# Mutating a minibinder against an Acidobacteriota DUF4136 protein

A tyrosine on a helix, next to a β-strand open to backbone pairing, is the most distinctive residue of this site. The target is a DUF4136 domain-containing protein from an Acidobacteriota bacterium, and the binder is an 80-residue minibinder. All structures and effects described here are computed, and none rests on a binding measurement.

Target sequence: MQSRVVTIGIFGILLGASSSVAQVGTPQDSLRELEALRVEVVMARNPGAARRGVDADFVRDTVEERLDQLDIEPLPNEESNGTTYLSVTLNPARISDGFAVSLLLQLFQSGRLTNGETVMASTWHVHSLGISDVDDLQDYVRNALRNHLETLASAHRGANLR

Starting binder: MDEELIREFIRALIALMKERSGPYILFIGNVPLYVSLEGDIIEIQAGNTRIRRPIESDEEAVELLLKMVEEQMEKKKKNS

Predicted complex (target, then binder):
């Protein structure tokens, strides 16, 4: 049934993201002096969510508006690779009485490996899983994005109060 | 909400926390539960309630989180 598909999808996404990040101090330290970032929305096509007002544009607009309120400048998408970006991965899946929703925010920054190679590494993240009623999906996603961005804001303030 | 579905989500969450540490949020509707698992120590924050304790099995963690979900849903009913 759809509940099994959602569980597998959420598990697969999290496992794919979990390996190989080199530590650079604490994740909070990576937010020091962060003043701008590009927003990358990762969301598969989902007509059911789109009919309820949840598509990539909605997610991007919501995230960028909140970043502006936090004094973090959202940069245009056409910035080159190597620019610090916030990956926003949203996966809503239809279930019998609503949507199962996975939301992951990951900050990627350019880093130099000891072998001289430059890579984009995930330096900070927050992840949520949840269930929304069918007609509440847009409000659910707005609230979840707010909570994730409040977590980012708290960590950002902590890194920059020193 | 379907209790068996919530259990499946909680089992998936626990499996993920064992594979990758870090902060997780479980949403049941608009109610956030902040969850982390470091080794055998689970930490759960829901509103003003904070629990930090060892667990002996994945099923113990499942039952604890389910209980917290049910308590938060009960509080929402009384406050709405």
């Amino acid at each position: 049934m759809q509940s099994r598909v959602v569980t597998i999808g959420i598990f697969g996404i999290l496992l794919g993201a979990s390996s190989s990040v080199a530590q650079v101090g604490t994740p909070q330290d990576s937010l020091r002096e962060l003043e701008a970032l590009r927003v990358e929305v990762v969301m598969a096509r989902n007509p059911g969510a789109a009919r309820r007002g949840v598509d990539a544009d909605f997610v991007r607009d919501t995230v960028e508006e909140r970043l502006d309120q936090l004094d973090i400048e959202p940069l245009p998408n056409e910035e080159s690779n190597g620019t610090t970006y916030l990956s926003v991965t949203l996966n809503p899946a239809r279930i019998s009485d609503g949507f199962a929703v996975s939301l992951l925010l990951q900050l990627f920054q350019s880093g130099r490996l000891t072998n001289g190679e430059t890579v984009m590494a995930s330096t900070w993240h927050v992840h949520s899983l949840g269930i929304s009623d069918v007609d509440d999906l847009q409000d659910y996603v707005r609230n979840a994005l707010r909570n994730h961005l409040e977590t980012l804001a708290s960590a950002h303030r902590g890194a920059n109060l020193r | 909400m379907d209790e068996e579905l919530i259990r499946e989500f909680i089992r998936a969450l626990i499996a993920l926390m064992k594979e990758r540490s870090g902060p997780y949020i479980l949403f049941i509707g608009n109610v956030p539960l902040y969850v982390s698992l470091e080794g055998d120590i689970i930490e759960i924050q829901a509103g003003n309630t904070r629990i930090r304790r060892p667990i002996e099995s994945d099923e113990e963690a499942v039952e604890l989180l389910l209980k917290m979900v049910e308590e938060q849903m009960e509080k929402k009913k009384k406050n709405s």

Initially, binder Ile25, Phe27 and Gly29 form backbone hydrogen bonds along the target strand from His127 to Ile131. Phe27 also reaches that tyrosine, Tyr140, while the binder's first helix covers target Leu129 and Ile131. Each step mutates the working design, the best so far, and is compared with it.

## 1. Ile25Leu

With Ile25Leu, in the binder's first strand, predicted affinity increases greatly. Leucine keeps the contact with target Ser128 and the backbone bond to Leu129, but gives up Val126 and the bond to His127. The pose shifts, bringing binder Met1 against target Ser132 and Asp133 and breaking the hydrogen bond from binder Tyr34 to target Asn147.

Leucine branches farther from the backbone and may fit better, although the contacts alone do not explain the gain. This variant becomes the working design.

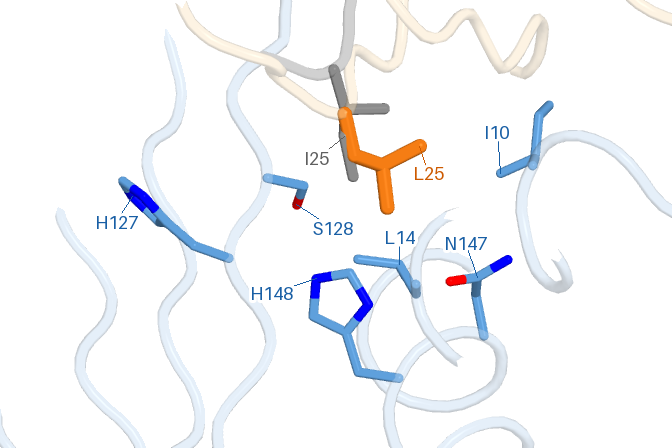
Ile25Leu near target His127, Ser128 and Asn147, with the old side chain gray, the new one orange and target residues blue. The close-ups each come from a single predicted structure, whose polar contacts are dashed; the text goes by what most predictions agree on, which may be fewer bonds.

## 2. Asp2His and Asn48Gln

The loop mutations Asp2His and Asn48Gln rank far worse. Binder Asp2 only grazes target Asp133, whereas His2 rests against Asp97 in a shifted pose. Position 48 has no lasting target contact in either form. These contacts offer no clear cause, and the pair is dropped.

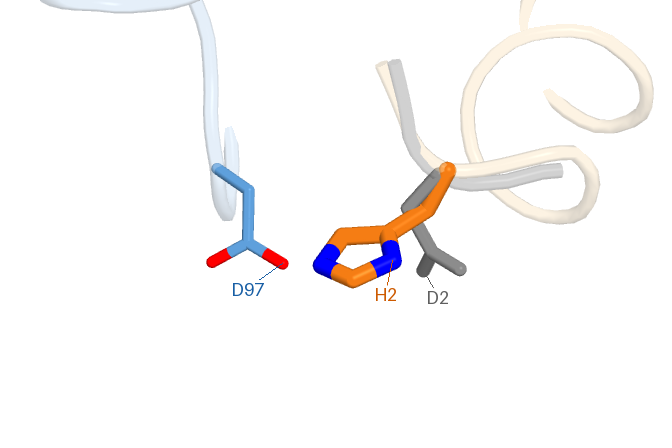
Asp2His beside target Asp97.

## 3. Leu16Arg and Leu25His

Leu16Arg and Leu25His leave predicted affinity essentially unchanged. In the binder's first helix, Arg16 loses leucine's faint contact with target Leu129. His25 preserves both the Ser128 contact and the backbone bond to Leu129, suggesting that a polar ring can substitute here. The pose moves, placing binder Asp2 near the like-charged target Asp97. Neither mutation is kept.

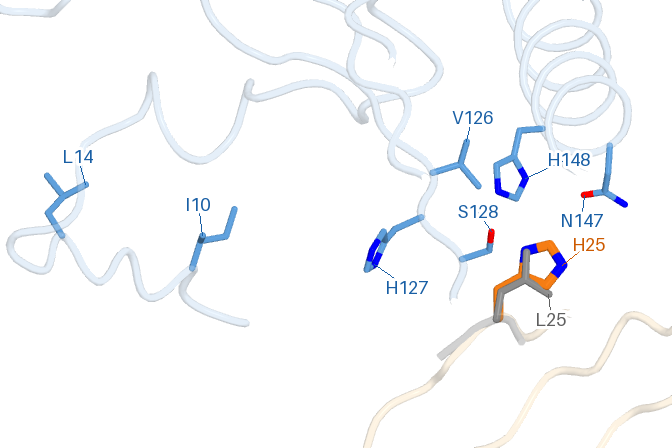
Leu25His near target Val126, His127 and Ser128.

## 4. Met1Phe, Asp2Asn and Leu25Ala

Combining Met1Phe, Asp2Asn and Leu25Ala has a strongly negative predicted effect, and the binder can no longer be placed reliably. The mutations alter the N-terminal residues next to target Ile131, Ser132 and Asp133 and trim the side chain against Ser128. This step cannot separate their effects, and all are discarded.

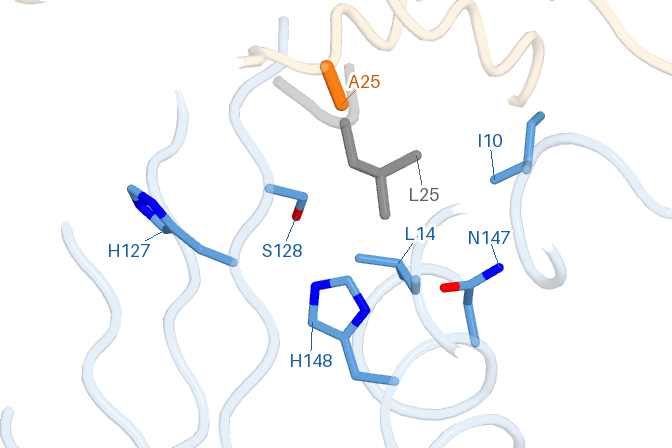
Leu25Ala overlaid on the earlier pose, near target His127, Ser128 and Asn147.

## 5. Leu5Thr, Leu16Tyr and Tyr34Ile

A variant carrying Leu5Thr, Leu16Tyr and Tyr34Ile is expected to be a weaker binder. In the first helix, Leu5 lies against target Ile95, Gly98 and Ile131, whereas Thr5 hydrogen-bonds to Ser96 and Asp97 in a shifted pose. Tyr16 meets target Leu14 and Leu15 and bonds to Ser18. Position 34 stays out of steady contact.

The new polar bonds may not repay the lost hydrophobic packing, and the working design stands.

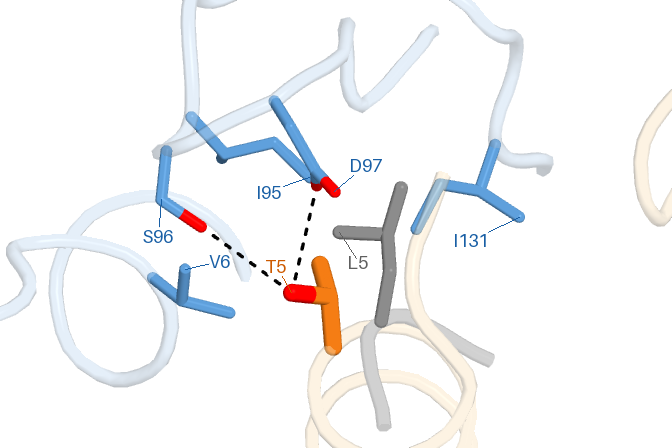
Leu5Thr near target Ile95, Ser96, Asp97 and Ile131.

## 6. Glu8Ala, Tyr34Gln and Thr49Val

Predicted affinity decreases sharply with Glu8Ala, Tyr34Gln and Thr49Val, which yield no dependable binding geometry. Binder Glu8 only brushes target Ile95 and Ser96, and the two strand residues have no stable target contacts. Lost contacts therefore explain little, though an effect on the binder's own fold is possible. The set is rejected.

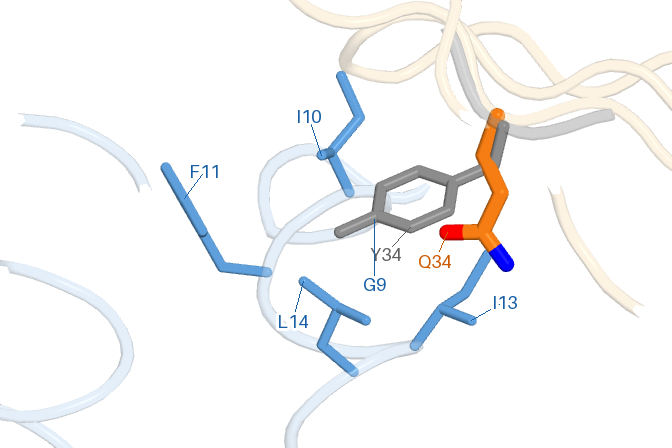
Tyr34Gln overlaid on the earlier pose, near target Ile10, Phe11 and Leu14.

## 7. Leu25Ala

On its own, Leu25Ala is predicted to destabilize the complex severely, leaving the binder's position uncertain. Alanine can still make backbone bonds, so the likely deficit is side-chain bulk against target Ser128, which isoleucine, leucine and histidine all supply. This mutation could by itself account for step 4. Leu25 stays.

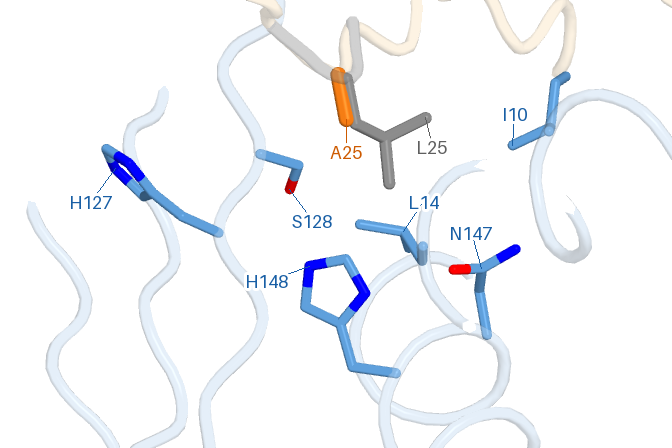
Leu25Ala overlaid on the earlier pose, near target Ser128, Asn147 and His148.

## 8. Glu8Asp and Phe27Trp

Together, Glu8Asp and Phe27Trp rank much worse and produce no trustworthy pose. Binder Phe27 sits among target Ser128, Tyr140, Ala144 and Asn147, where a larger indole may not fit. Aspartate is also less favorable than glutamate within a helix, so either mutation could contribute. Both are dropped.

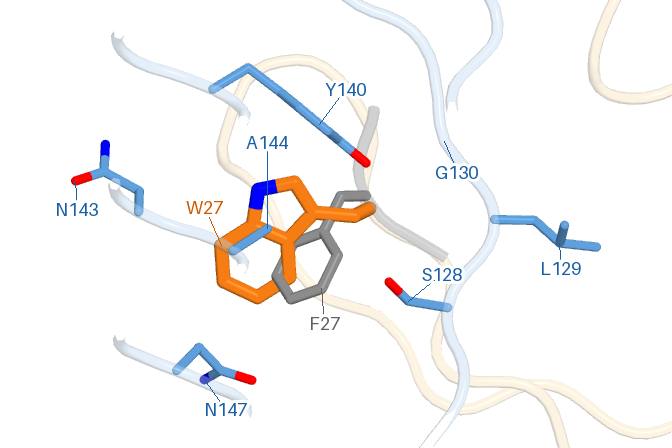
Phe27Trp near target Ser128, Tyr140, Ala144 and Asn147.

## 9. Leu13Lys and Phe27Val

The predicted effect of Leu13Lys with Phe27Val is large and negative, with no well-defined complex. Lysine introduces a charge where the binder's helix lightly meets target Leu129, and valine may be too short to reach Tyr140 and Ala144. Neither explanation is tested separately, and the pair is not adopted.

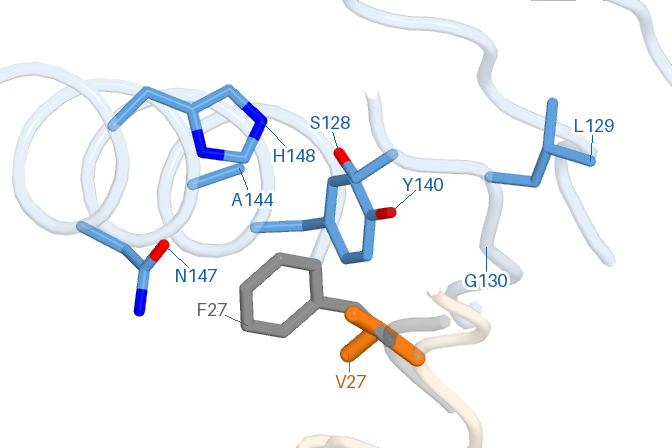
Phe27Val overlaid on the earlier pose, near target Ser128, Tyr140 and Ala144.

## 10. Leu16Asn, Leu25Met and Gln45Met

Leu16Asn, Leu25Met and Gln45Met are expected to give a far weaker binder, whose placement is unresolved. Asparagine replaces a hydrophobic helix residue near target Leu129, flexible methionine replaces the leucine against Ser128, and position 45 has no persistent contact to lose. Methionine retains bulk at position 25, so the cause may be its shape or the other mutations. None is retained.

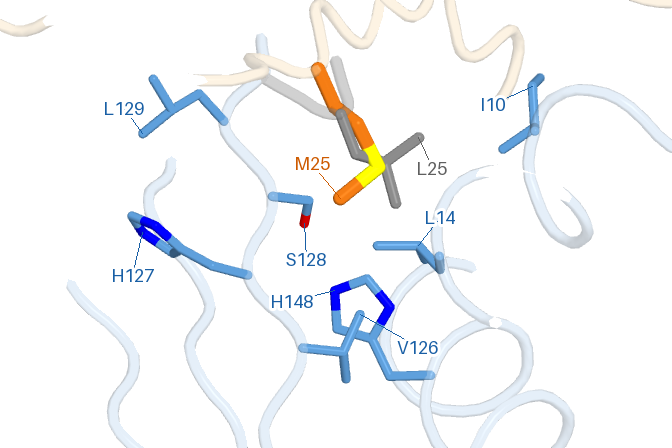
Leu25Met overlaid on the earlier pose, near target His127, Ser128 and Leu129.

## 11. Pro23Ile

Pro23Ile, in the binder's first strand, ranks far worse. Proline makes no steady target contact, while isoleucine meets Val126 and Thr151 and forms a backbone bond with His127. However, the pose shifts: binder Met1 leaves target Ser132 and Asp133, and binder Tyr24 moves from Leu129 to His127. Added local contacts thus do not guarantee a better prediction, and the working design is unchanged.

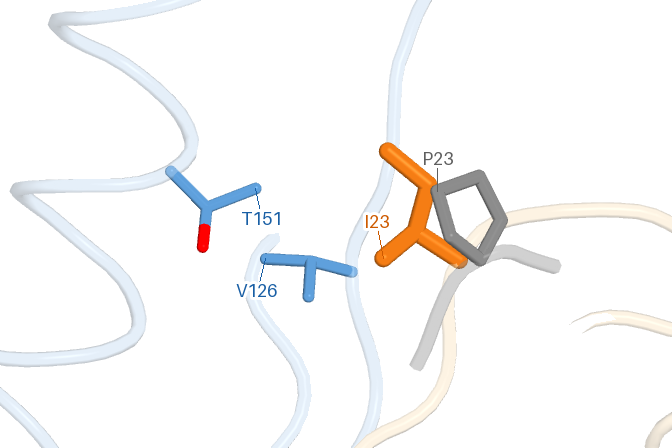
Pro23Ile beside target Val126 and Thr151.

## 12. Leu5Glu and Pro32Tyr

With Leu5Glu and Pro32Tyr, predicted affinity decreases steeply and no credible pose emerges. Glutamate puts a negative charge at a position facing hydrophobic target Ile95 and Ile131, near acidic Asp97 and Asp133. That mismatch is a plausible cause, although the change at Pro32, which has no steady contact, may also matter. Both mutations are discarded.

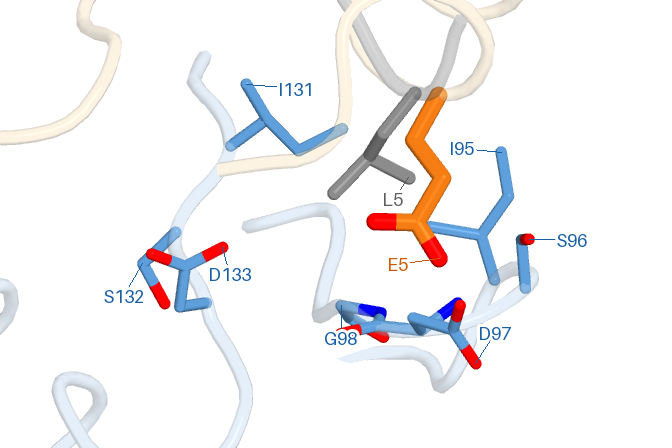
Leu5Glu overlaid on the earlier pose, near target Ile95, Asp97, Ile131 and Asp133.

## 13. Leu5Lys

Leu5Lys alone is predicted to destabilize the complex greatly, again without a reliable placement. The nearby target aspartates do not rescue a positive charge. Alongside the threonine and glutamate variants, this suggests that position 5 needs a hydrophobic side chain against target Ile95 and Ile131. Leucine is retained.

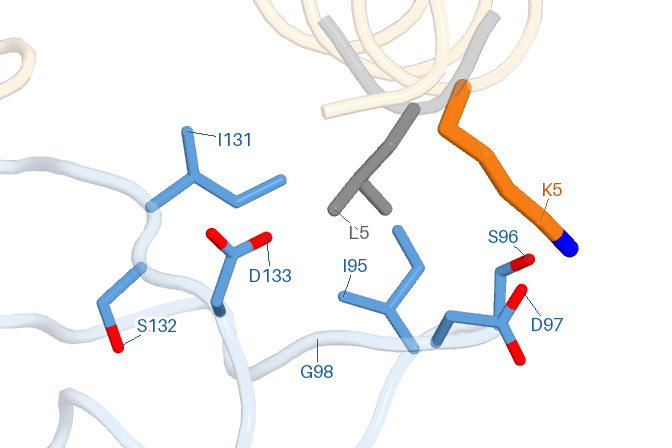
Leu5Lys overlaid on the earlier pose, near target Ile95, Asp97 and Ile131.

## 14. Tyr24Phe

Tyr24Phe has a strongly negative predicted effect. Tyrosine, in the binder's first strand, lies against target Leu129, whereas phenylalanine holds no lasting target contact. The hydroxyl may help orient the ring, but no hydrogen bond to the target accounts for its importance. Tyr24 remains.

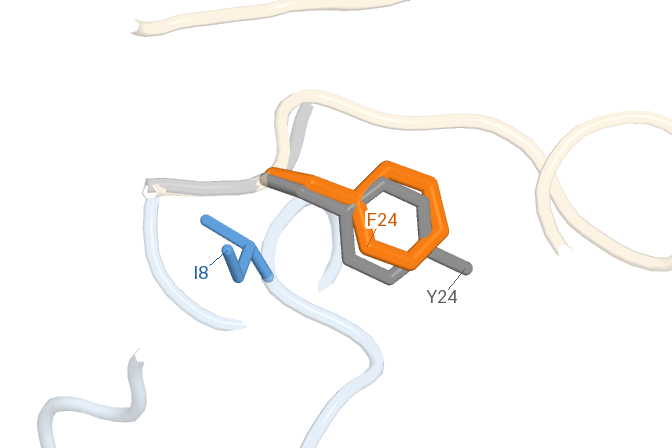
Tyr24Phe near target Ile8.

## 15. Pro23Ile, Phe27Met and Pro32Val

The combination of Pro23Ile, Phe27Met and Pro32Val is expected to be a much stronger binder. Met27 keeps the strand pairing and the contacts with target Ser128, Tyr140 and Ala144, trades Asn147 for Asn143, and adds a hydrogen bond to Tyr140 through the backbone. Val32, in the second strand, takes up Asn147, while Ile23 only skims His125 to His127. In the shifted pose, binder Leu16 meets target His127 and binder Arg20 bonds to Gln106, though Met1 and Leu5 lose some contacts.

Flexible methionine may fit between the target's strand and helix better than a rigid ring, but its contribution is not isolated. Given step 11, the effect of Ile23 appears to depend on its partners. All three mutations enter the working design.

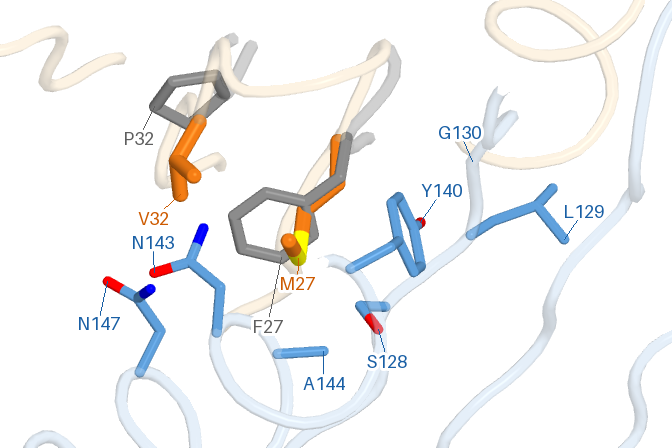
Phe27Met and Pro32Val near target Tyr140, Asn143, Ala144 and Asn147.

## 16. Phe9Val and Asn48Glu

Predicted affinity increases with Phe9Val and Asn48Glu. In the first helix, valine keeps target Leu129 and Ile131 but releases Ala100 and Gly130, and binder Leu5 regains Ile95. The smaller side chain may let the helix settle more comfortably. Loop position 48 still has no steady contact, but an indirect contribution cannot be excluded. Both mutations are carried forward.

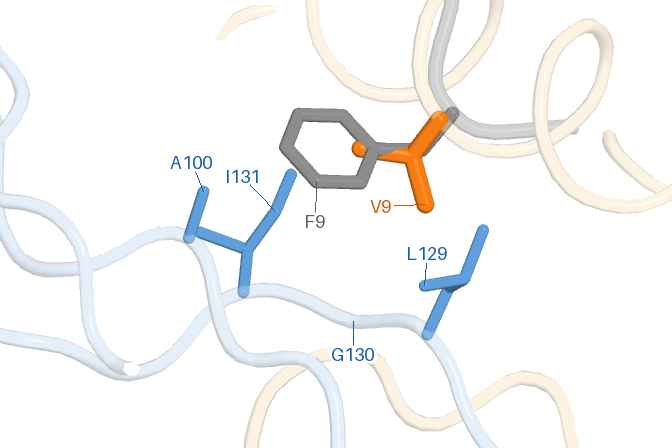
Phe9Val near target Ala100, Leu129, Gly130 and Ile131.

## 17. Ala12Gly and Ile23Val

Ala12Gly with Ile23Val ranks about level with the working design. Helix position 12 stays in marginal contact with target Leu129. Ile23 by now rests on target Val126 and Thr151 and pairs with His127, while valine only grazes this region. Binder Val9 gains target Gly130, which may partly compensate. The pair is not kept.

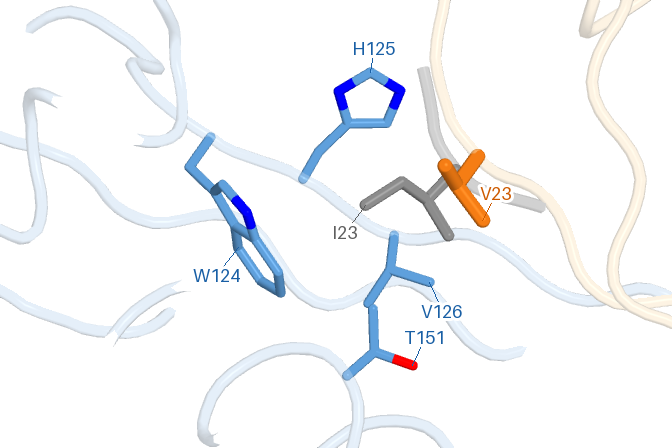
Ile23Val near target His125, Val126 and Thr151.

## What the predictions favor at this site

The best design comes from step 16 and carries Phe9Val, Pro23Ile, Ile25Leu, Phe27Met, Pro32Val and Asn48Glu. It ranks far better than the start, and its interface is predicted with confidence.

Final binder: MDEELIREVIRALIALMKERSGIYLLMIGNVVLYVSLEGDIIEIQAGETRIRRPIESDEEAVELLLKMVEEQMEKKKKNS

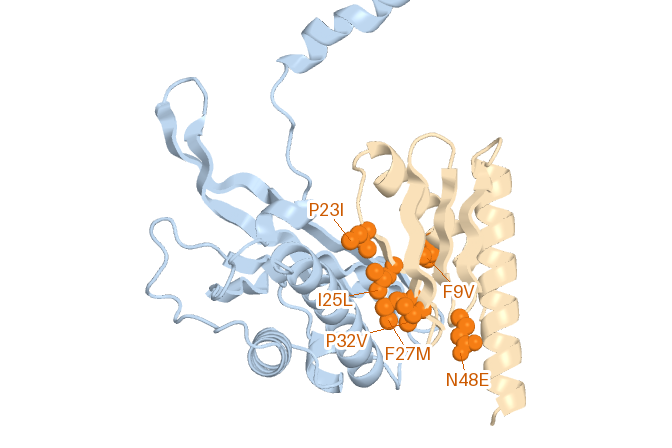
The final complex, with the target pale blue, the binder pale orange and side chains that differ from the start as orange spheres.

The predictions favor a binder strand, spanning positions 23 to 29, that pairs with the backbone of target His127, Leu129 and Ile131. Position 25 needs suitably shaped bulk against Ser128, with leucine preferred to isoleucine and histidine apparently tolerated. Position 24 favors tyrosine. Met27 beside Tyr140, Val32 on Asn147 and Ile23 on Val126 are supported as a set.

The binder's helix should present hydrophobic side chains, with Leu5 toward target Ile95 and Ile131, and Val9, Leu13 and Leu16 over Leu129. Polar support comes from binder Arg20, bonding to target Gln106, Ser122 and His125, and from binder Tyr34, bonding to Asn147.

The clearest mutations to avoid are Leu5Lys, Leu25Ala, Tyr24Phe and Pro23Ile without its partners. Other polar residues at position 5, and tryptophan or valine at 27, also look unfavorable, though that evidence comes only from combinations.